Target, a bacterial polymerase beta nucleotidyltransferase domain-containing protein: MTSTIPTQAPQRFGLPEAAIGAIQLVMAAHPEVERAILYGSRAIGRQRPASDIDLTLIGAAITPGTMARIEAELDDLLLPWMIDLSRLADLSHPPLREHIERVGVVLYGREPSPAGTP

Starting nanobody, numbered sequentially rather than by an antibody scheme: QVQLVESGGGLVQAGGSLRLSCAASRRDIELYSMAWFRQAPGKEREFVAKISALTGTTTYGDSVKGRFTISRDNAEYLVYLQMDSLKPEDTAVYYCAAQGIGRTGTGPEDFQYWGQGTQVTVSS

The predicted pose of the binder on its target:
Amino acid sequence: MTSTIPTQAPQRFGLPEAAIGAIQLVMAAHPEVERAILYGSRAIGRQRPASDIDLTLIGAAITPGTMARIEAELDDLLLPWMIDLSRLADLSHPPLREHIERVGVVLYGREPSPAGTP
Amino acid sequence: QVQLVESGGGLVQAGGSLRLSCAASRRDIELYSMAWFRQAPGKEREFVAKISALTGTTTYGDSVKGRFTISRDNAEYLVYLQMDSLKPEDTAVYYCAAQGIGRTGTGPEDFQYWGQGTQVTVSS
Repeated sequence: MTSTIPTQAPQRFGLPEAAIGAIQLVMAAHPEVERAILYGSRAIGRQRPASDIDLTLIGAAITPGTMARIEAELDDLLLPWMIDLSRLADLSHPPLREHIERVGVVLYGREPSPAGTP
Repeated sequence: QVQLVESGGGLVQAGGSLRLSCAASRRDIELYSMAWFRQAPGKEREFVAKISALTGTTTYGDSVKGRFTISRDNAEYLVYLQMDSLKPEDTAVYYCAAQGIGRTGTGPEDFQYWGQGTQVTVSS
């Protein structure tokens, strides 16, 4: 019976599910964040074990204060990878925007509130 | 989860113009590349035009290049298809479609959300 042999936890983007979940919880604590998009080497499957986690955030209400608090909370997770955090609205370089559009993965997204009326 | 509703279809004489609109039901449409496809009876859906979400780049099918123009108004959650110099061969049901981040193709399989379609008929 192979069911008793220990197996490594499933990984997406070269990251344990627990790490992905922890990042998602940080995002969920900030209502200003509507989406978090993973891009870069981990999104295209070319990451090395130590590759950065490239994230860009979407939300019209995100302020520099919001970004600073999220960065601090992500640092407090004590993950072994650097998280390169940006706000999509601040990224104006066309090749980077093309890259994000081509390979980006929605790592976190707030569910829309149910339609309340007609 | 994205609902798309086309409008603006109708009957027009060859050589005429028509403008189709596609309204999205939610503000998150700004994260989607948007496209128009068309389907004549007995034929497969044909790619017409696409406008990319983050770059605004436009792509056109060979049969419509130079005659059709896709544009979008993210503030109003609208996508347009301006159709000029219409030919009887343009007669079809036109569909609005949305493609999420991480996809770049122009085949129907590359689009996750579809409208119900609007009929365009071009008389000779």

The site centers on the target's helical stretch from Arg97 to Val103, beside strands bearing Arg35, Ile37 and Ile58 and a loop containing Pro112. The binder's CDR2 and CDR3 meet the helix around target Glu101, while CDR1 reaches the strands and loop. All structures here, and all gains, losses and ties, are computational estimates rather than measurements.

Each variant is compared with the parent, the best design up to that point.

## Ser33 and Thr55

S33T with T55S yields a binder predicted to grip less firmly than the parent. In the parent, Ser33 and the backbone of Thr55 hydrogen-bond to target Glu101, and Thr55 rests against target Glu98. Both replacements keep a hydroxyl, yet the variant cannot be placed reliably, leaving the cause unclear.

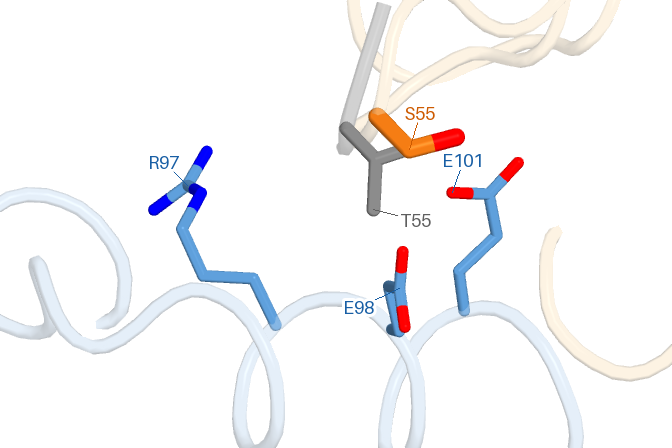
T55S near target Arg97, Glu98 and Glu101, with the old side chain gray, the new one orange and target residues blue. These views use one predicted model apiece and draw its polar contacts as dashes; the description keeps to bonds found in a majority of the models.

## Ile101 and Arg103

The I101Y and R103N pair seems to hurt predicted binding badly. Binder Ile101 normally nestles against target Ile37, Glu101 and Gly104, whereas Arg103 only grazes the helix. No dependable complex emerges. Tyrosine may be too bulky, but the two effects cannot be separated.

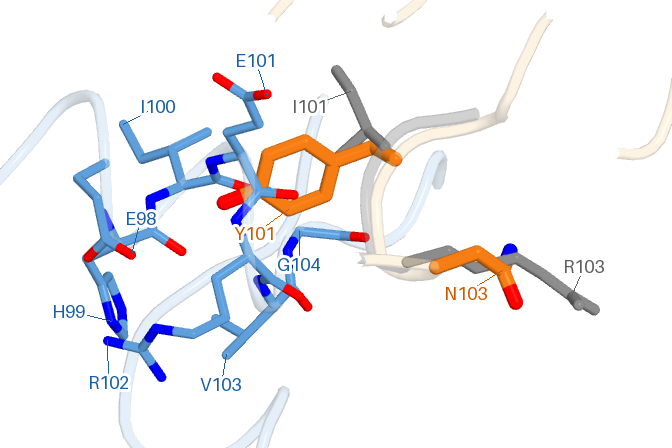
I101Y and R103N laid onto the parent's pose, beside target residues Glu98 through Gly104.

## Thr104

With T104V in place, predicted binding stays about level, so the parent is retained. Threonine and valine have similar shapes and both lean on target Arg102, suggesting that the hydroxyl adds little.

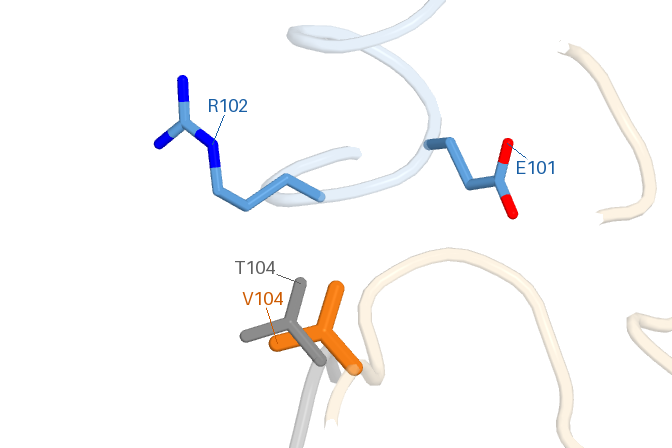
T104V beside target Glu101 and Arg102.

## Arg26 and Thr106

R26Q with T106I gives a binder expected to hold the target more firmly, and both replacements carry forward. Arg26 lies against target Pro112, which glutamine only brushes. Binder position 106 has no lasting contact before or after, so the contacts do not explain the gain.

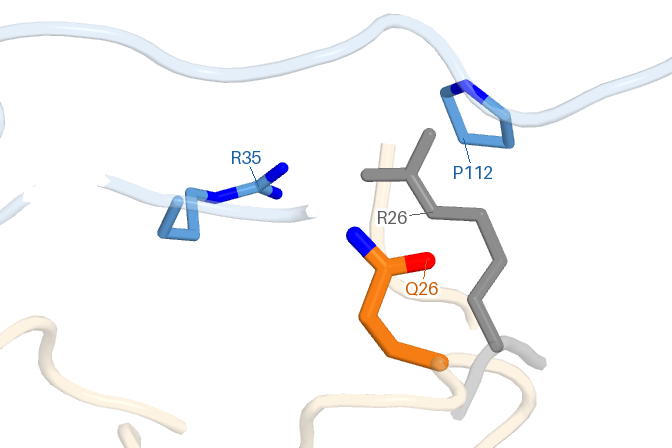
R26Q with target Arg35 and Pro112.

## Asp28 and Leu54

Combining D28I and L54V appears to do great harm to modelled binding. Asp28 forms a salt bridge with target Arg35, and Leu54 fits against target Leu88, Arg97, Ile100 and Glu101. The variant's position is uncertain, but isoleucine cannot supply the charge and valine has a shorter reach. Either could matter.

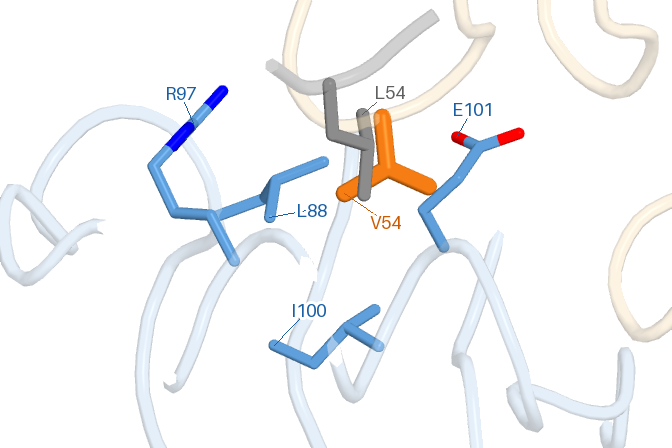
L54V among target Leu88, Arg97, Ile100 and Glu101.

## Ser52

With S52G, predicted binding rises, and this variant becomes the parent. Serine's hydrogen bond to target Glu101 disappears, and glycine hardly reaches that residue. However, binder Thr55 gains a hydrogen bond and close contact with it, while Asp28 settles against target Arg35. Removing the side chain may let CDR2 seat better around the glutamate.

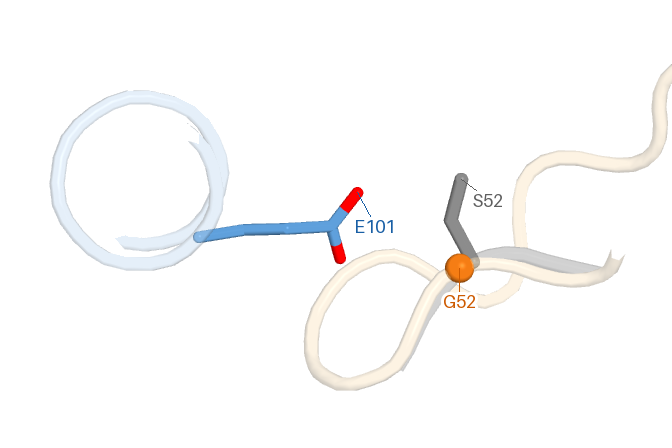
S52G next to target Glu101.

## Ala53 and Thr104

A53H with T104Y produces a binder predicted to grip far less firmly. The backbone of Ala53 hydrogen-bonds to target Glu101, and Thr104 touches target Arg102. Either new ring could crowd the helix, though the model offers no trustworthy arrangement to confirm this.

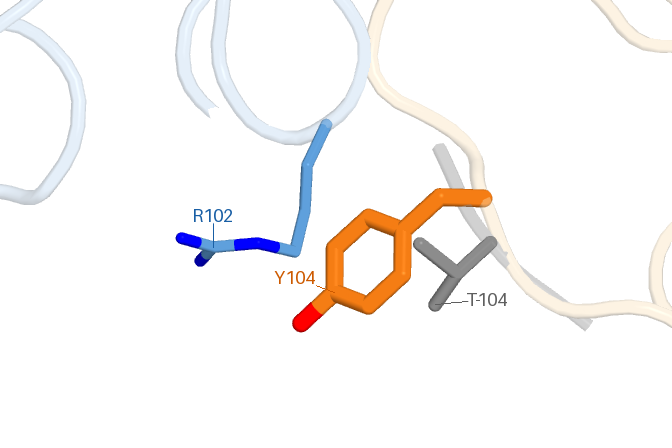
T104Y beside target Arg102.

## Arg27 and Ala53

Together, R27S and A53G seem to do little to predicted binding, and neither is kept. Gly53 preserves the backbone hydrogen bond to target Glu101. Binder position 27 trades contact with target Pro112 for a backbone bond to target Ser113. Nearby, Ser25 bonds to target Ala115, and Gln26 and Asp28 meet Pro112, but Asp28 fits less closely against target Arg35. These shifts may offset one another.

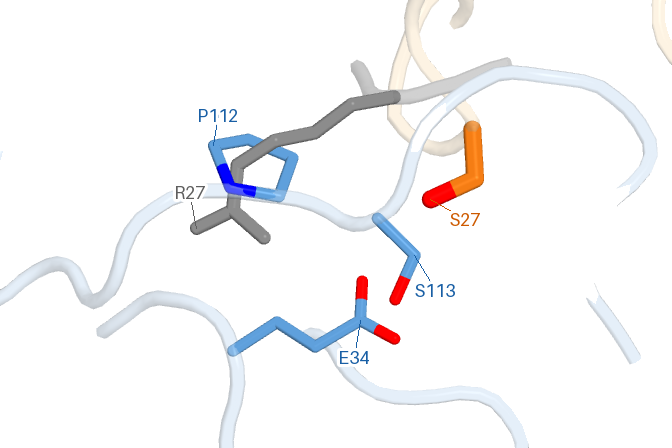
R27S near target Glu34, Pro112 and Ser113, with the old binder laid onto the new pose.

## Ser33 and Gly102

With S33L and G102T, computed binding falls steeply. Ser33 only skims target Glu101 in this parent, but binder Gly102 makes backbone hydrogen bonds with target Glu101 and Gly104. Such a close approach may leave no room for threonine. Without a credible complex, the leucine remains a suspect too.

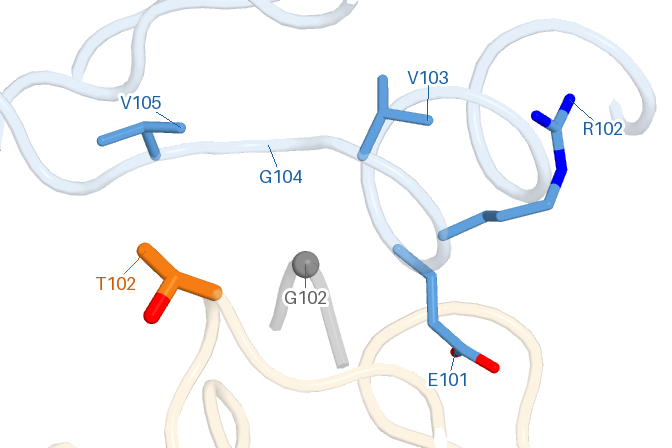
G102T laid onto the parent's pose, beside target residues Glu101 through Val105.

## Arg27 and Ala53 again

R27H with A53P yields a binder with a weaker predicted grip. His27 loses arginine's contact with target Pro112. Pro53 touches target Glu101 but lacks the backbone NH that alanine and glycine can donate. That missing hydrogen bond is a plausible cause, although it is not tested alone.

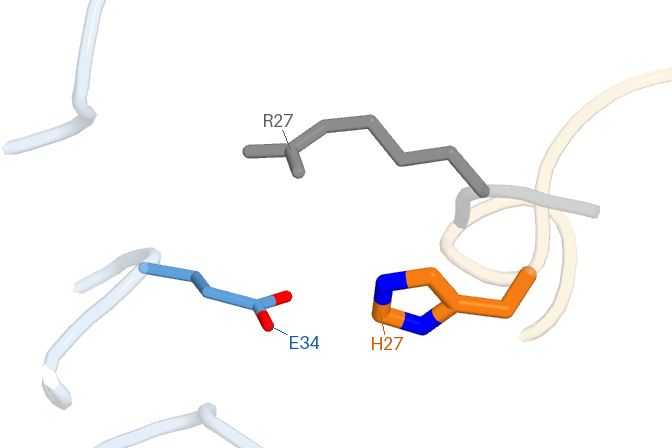
R27H near target Glu34, with the old binder laid onto the new pose.

## Gly52

The G52R replacement seems to hurt modelled binding severely. Arginine might look like a natural partner for target Glu101, which glycine scarcely touches, yet the variant finds no convincing placement. Since glycine also outperforms serine here, space probably matters more than charge.

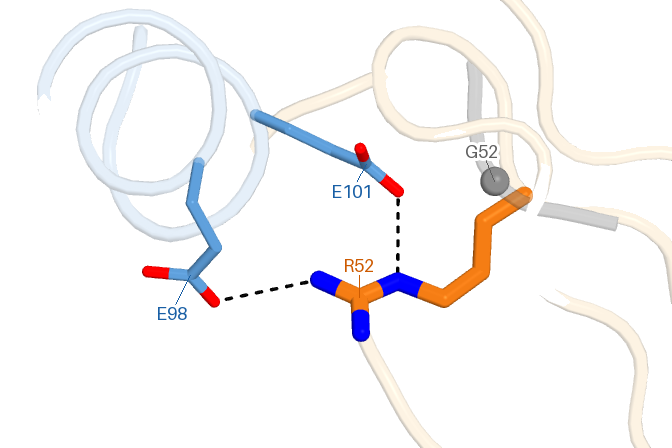
G52R near target Glu98 and Glu101.

## Leu54 and Ile101

With L54K and I101S in place, predicted binding drops sharply. Binder Leu54 and Ile101 cover nonpolar surface, including target Leu88, Ile100 and Ile37. A charged lysine and a small polar serine probably suit it poorly, but the new contacts cannot be modelled reliably and neither replacement is isolated.

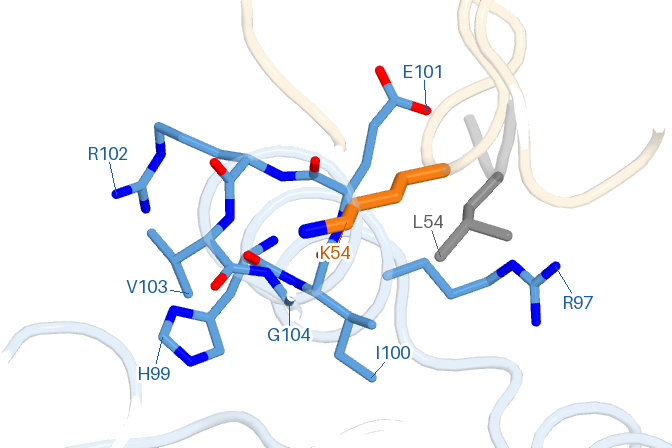
L54K laid onto the parent's pose, near target Arg97, Ile100 and Glu101.

## Gln26 and Gln99

Q26V with Q99M gives a binder predicted to grip more firmly, and it becomes the parent. Neither position holds a consistent target contact before or after, although binder Ala53 now presses against target Glu101. An indirect effect on loop shape is possible, but the contacts leave it unproven.

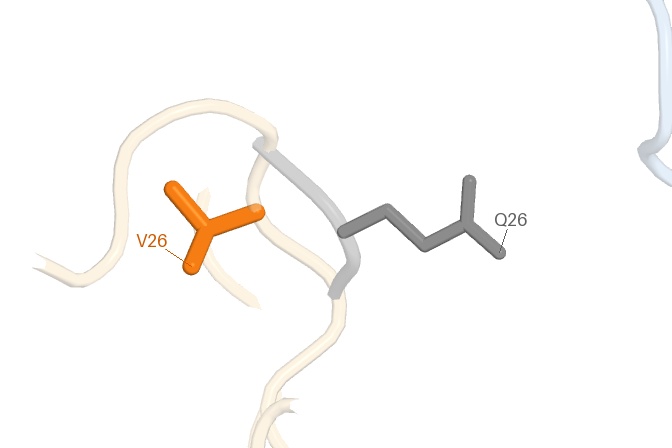
Q26V with the old binder laid onto the new pose and no target residue close enough to draw.

## Glu30 and Gly102

The E30N and G102Y pair appears very damaging to predicted binding. Glu30 makes only glancing contact with target Ile58, while Gly102 bonds backbone to backbone with target Glu101. No reliable fit is found. As with threonine, crowding at binder position 102 is plausible, though again a second replacement clouds the result.

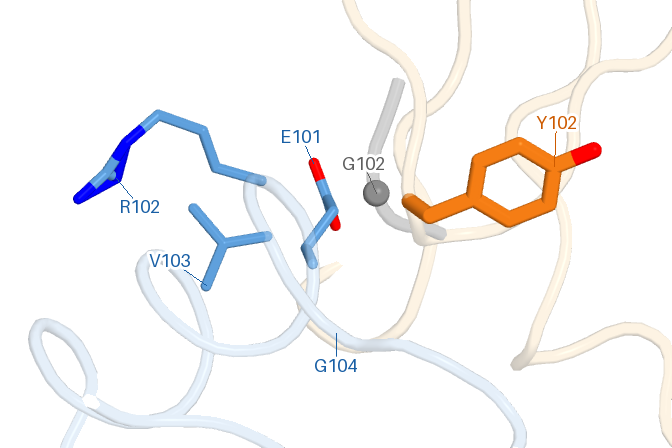
G102Y laid onto the parent's pose, beside target residues Glu101 through Gly104.

## Asp28 and Ile101

With D28S and I101L, expected binding falls a long way. Ser28 turns the salt bridge with target Arg35 into a hydrogen bond, while Leu101 keeps isoleucine's neighbors. Binder Arg27 also loses its bond to the backbone of target Arg110, and Ala53 its snug contact with target Glu101. The lost charge probably contributes, though leucine's different shape may too.

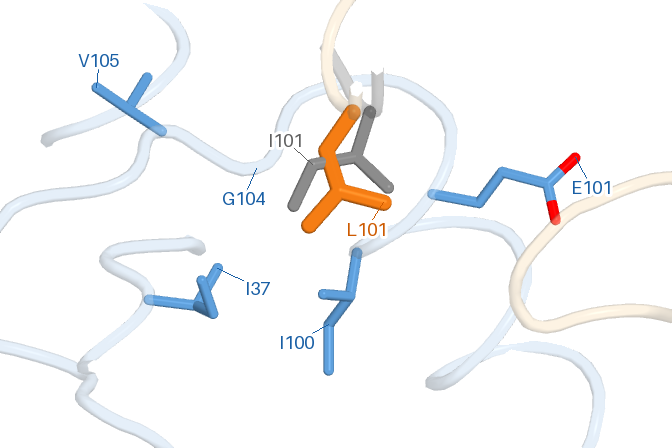
I101L among target Ile37, Ile100, Glu101, Gly104 and Val105.

## Asp28

D28N yields a binder predicted to hold less firmly than the parent. Asparagine hydrogen-bonds to target Glu34 and Arg35, and binder Leu31 gains contact with target Ile37, but the salt bridge is gone. Because asparagine is nearly the same size as aspartate, this points to the value of the negative charge.

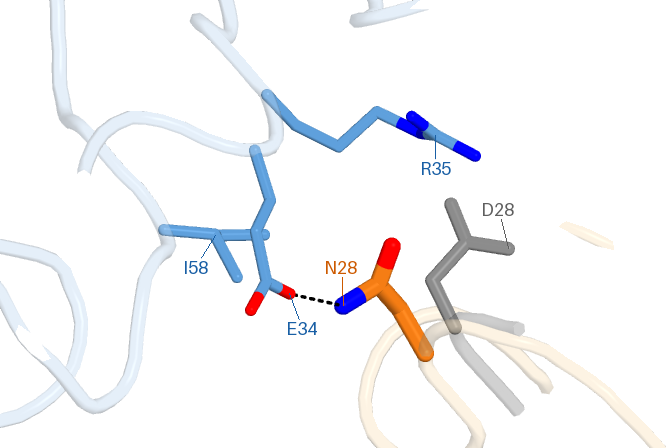
D28N with target Glu34, Arg35 and Ile58.

## The resulting design

The best design carries R26V, S52G, Q99M and T106I. Its interface is modelled with confidence, and its predicted binding is far stronger than that of the starting nanobody.

Final sequence: QVQLVESGGGLVQAGGSLRLSCAASVRDIELYSMAWFRQAPGKEREFVAKIGALTGTTTYGDSVKGRFTISRDNAEYLVYLQMDSLKPEDTAVYYCAAMGIGRTGIGPEDFQYWGQGTQVTVSS

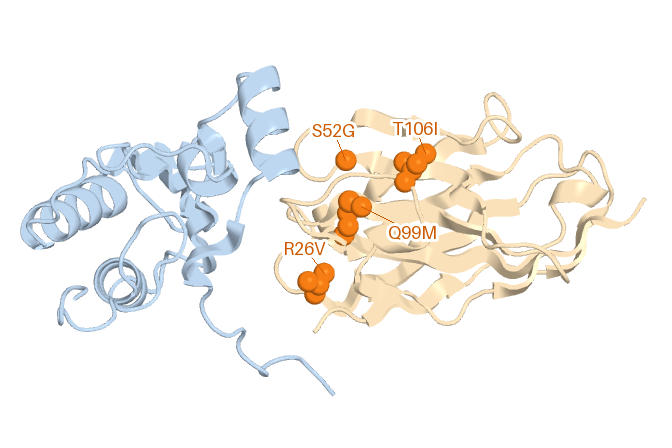
The final complex, with the target pale blue, the binder pale orange and side chains that differ from the start as orange spheres.

## What this target wants

The predictions favor a binder that closely surrounds target Glu101, using backbone hydrogen bonds from Ala53, Leu54, Thr55 and Gly102 along with the Thr55 hydroxyl. Glycine is preferred at binder position 52, and position 53 appears to suit a small residue with a free backbone NH.

On either side, they favor aliphatic side chains: Leu54 against target Leu88 and Ile100, and Ile101 against target Ile37. In CDR1, Leu31 covers target Arg35 and Ile58, though it is never varied, and position 28 wants a negative charge facing Arg35. Binder position 104 accepts threonine or valine. Val26, Met99 and Ile106 come from favorable pairs but have no clear contact role.

The clearest things to avoid are a large side chain at binder position 52 and a neutral one at 28. Paired replacements also argue, less directly, against any side chain at 102, rings at 53 or 104, and changes to Leu54 or Ile101.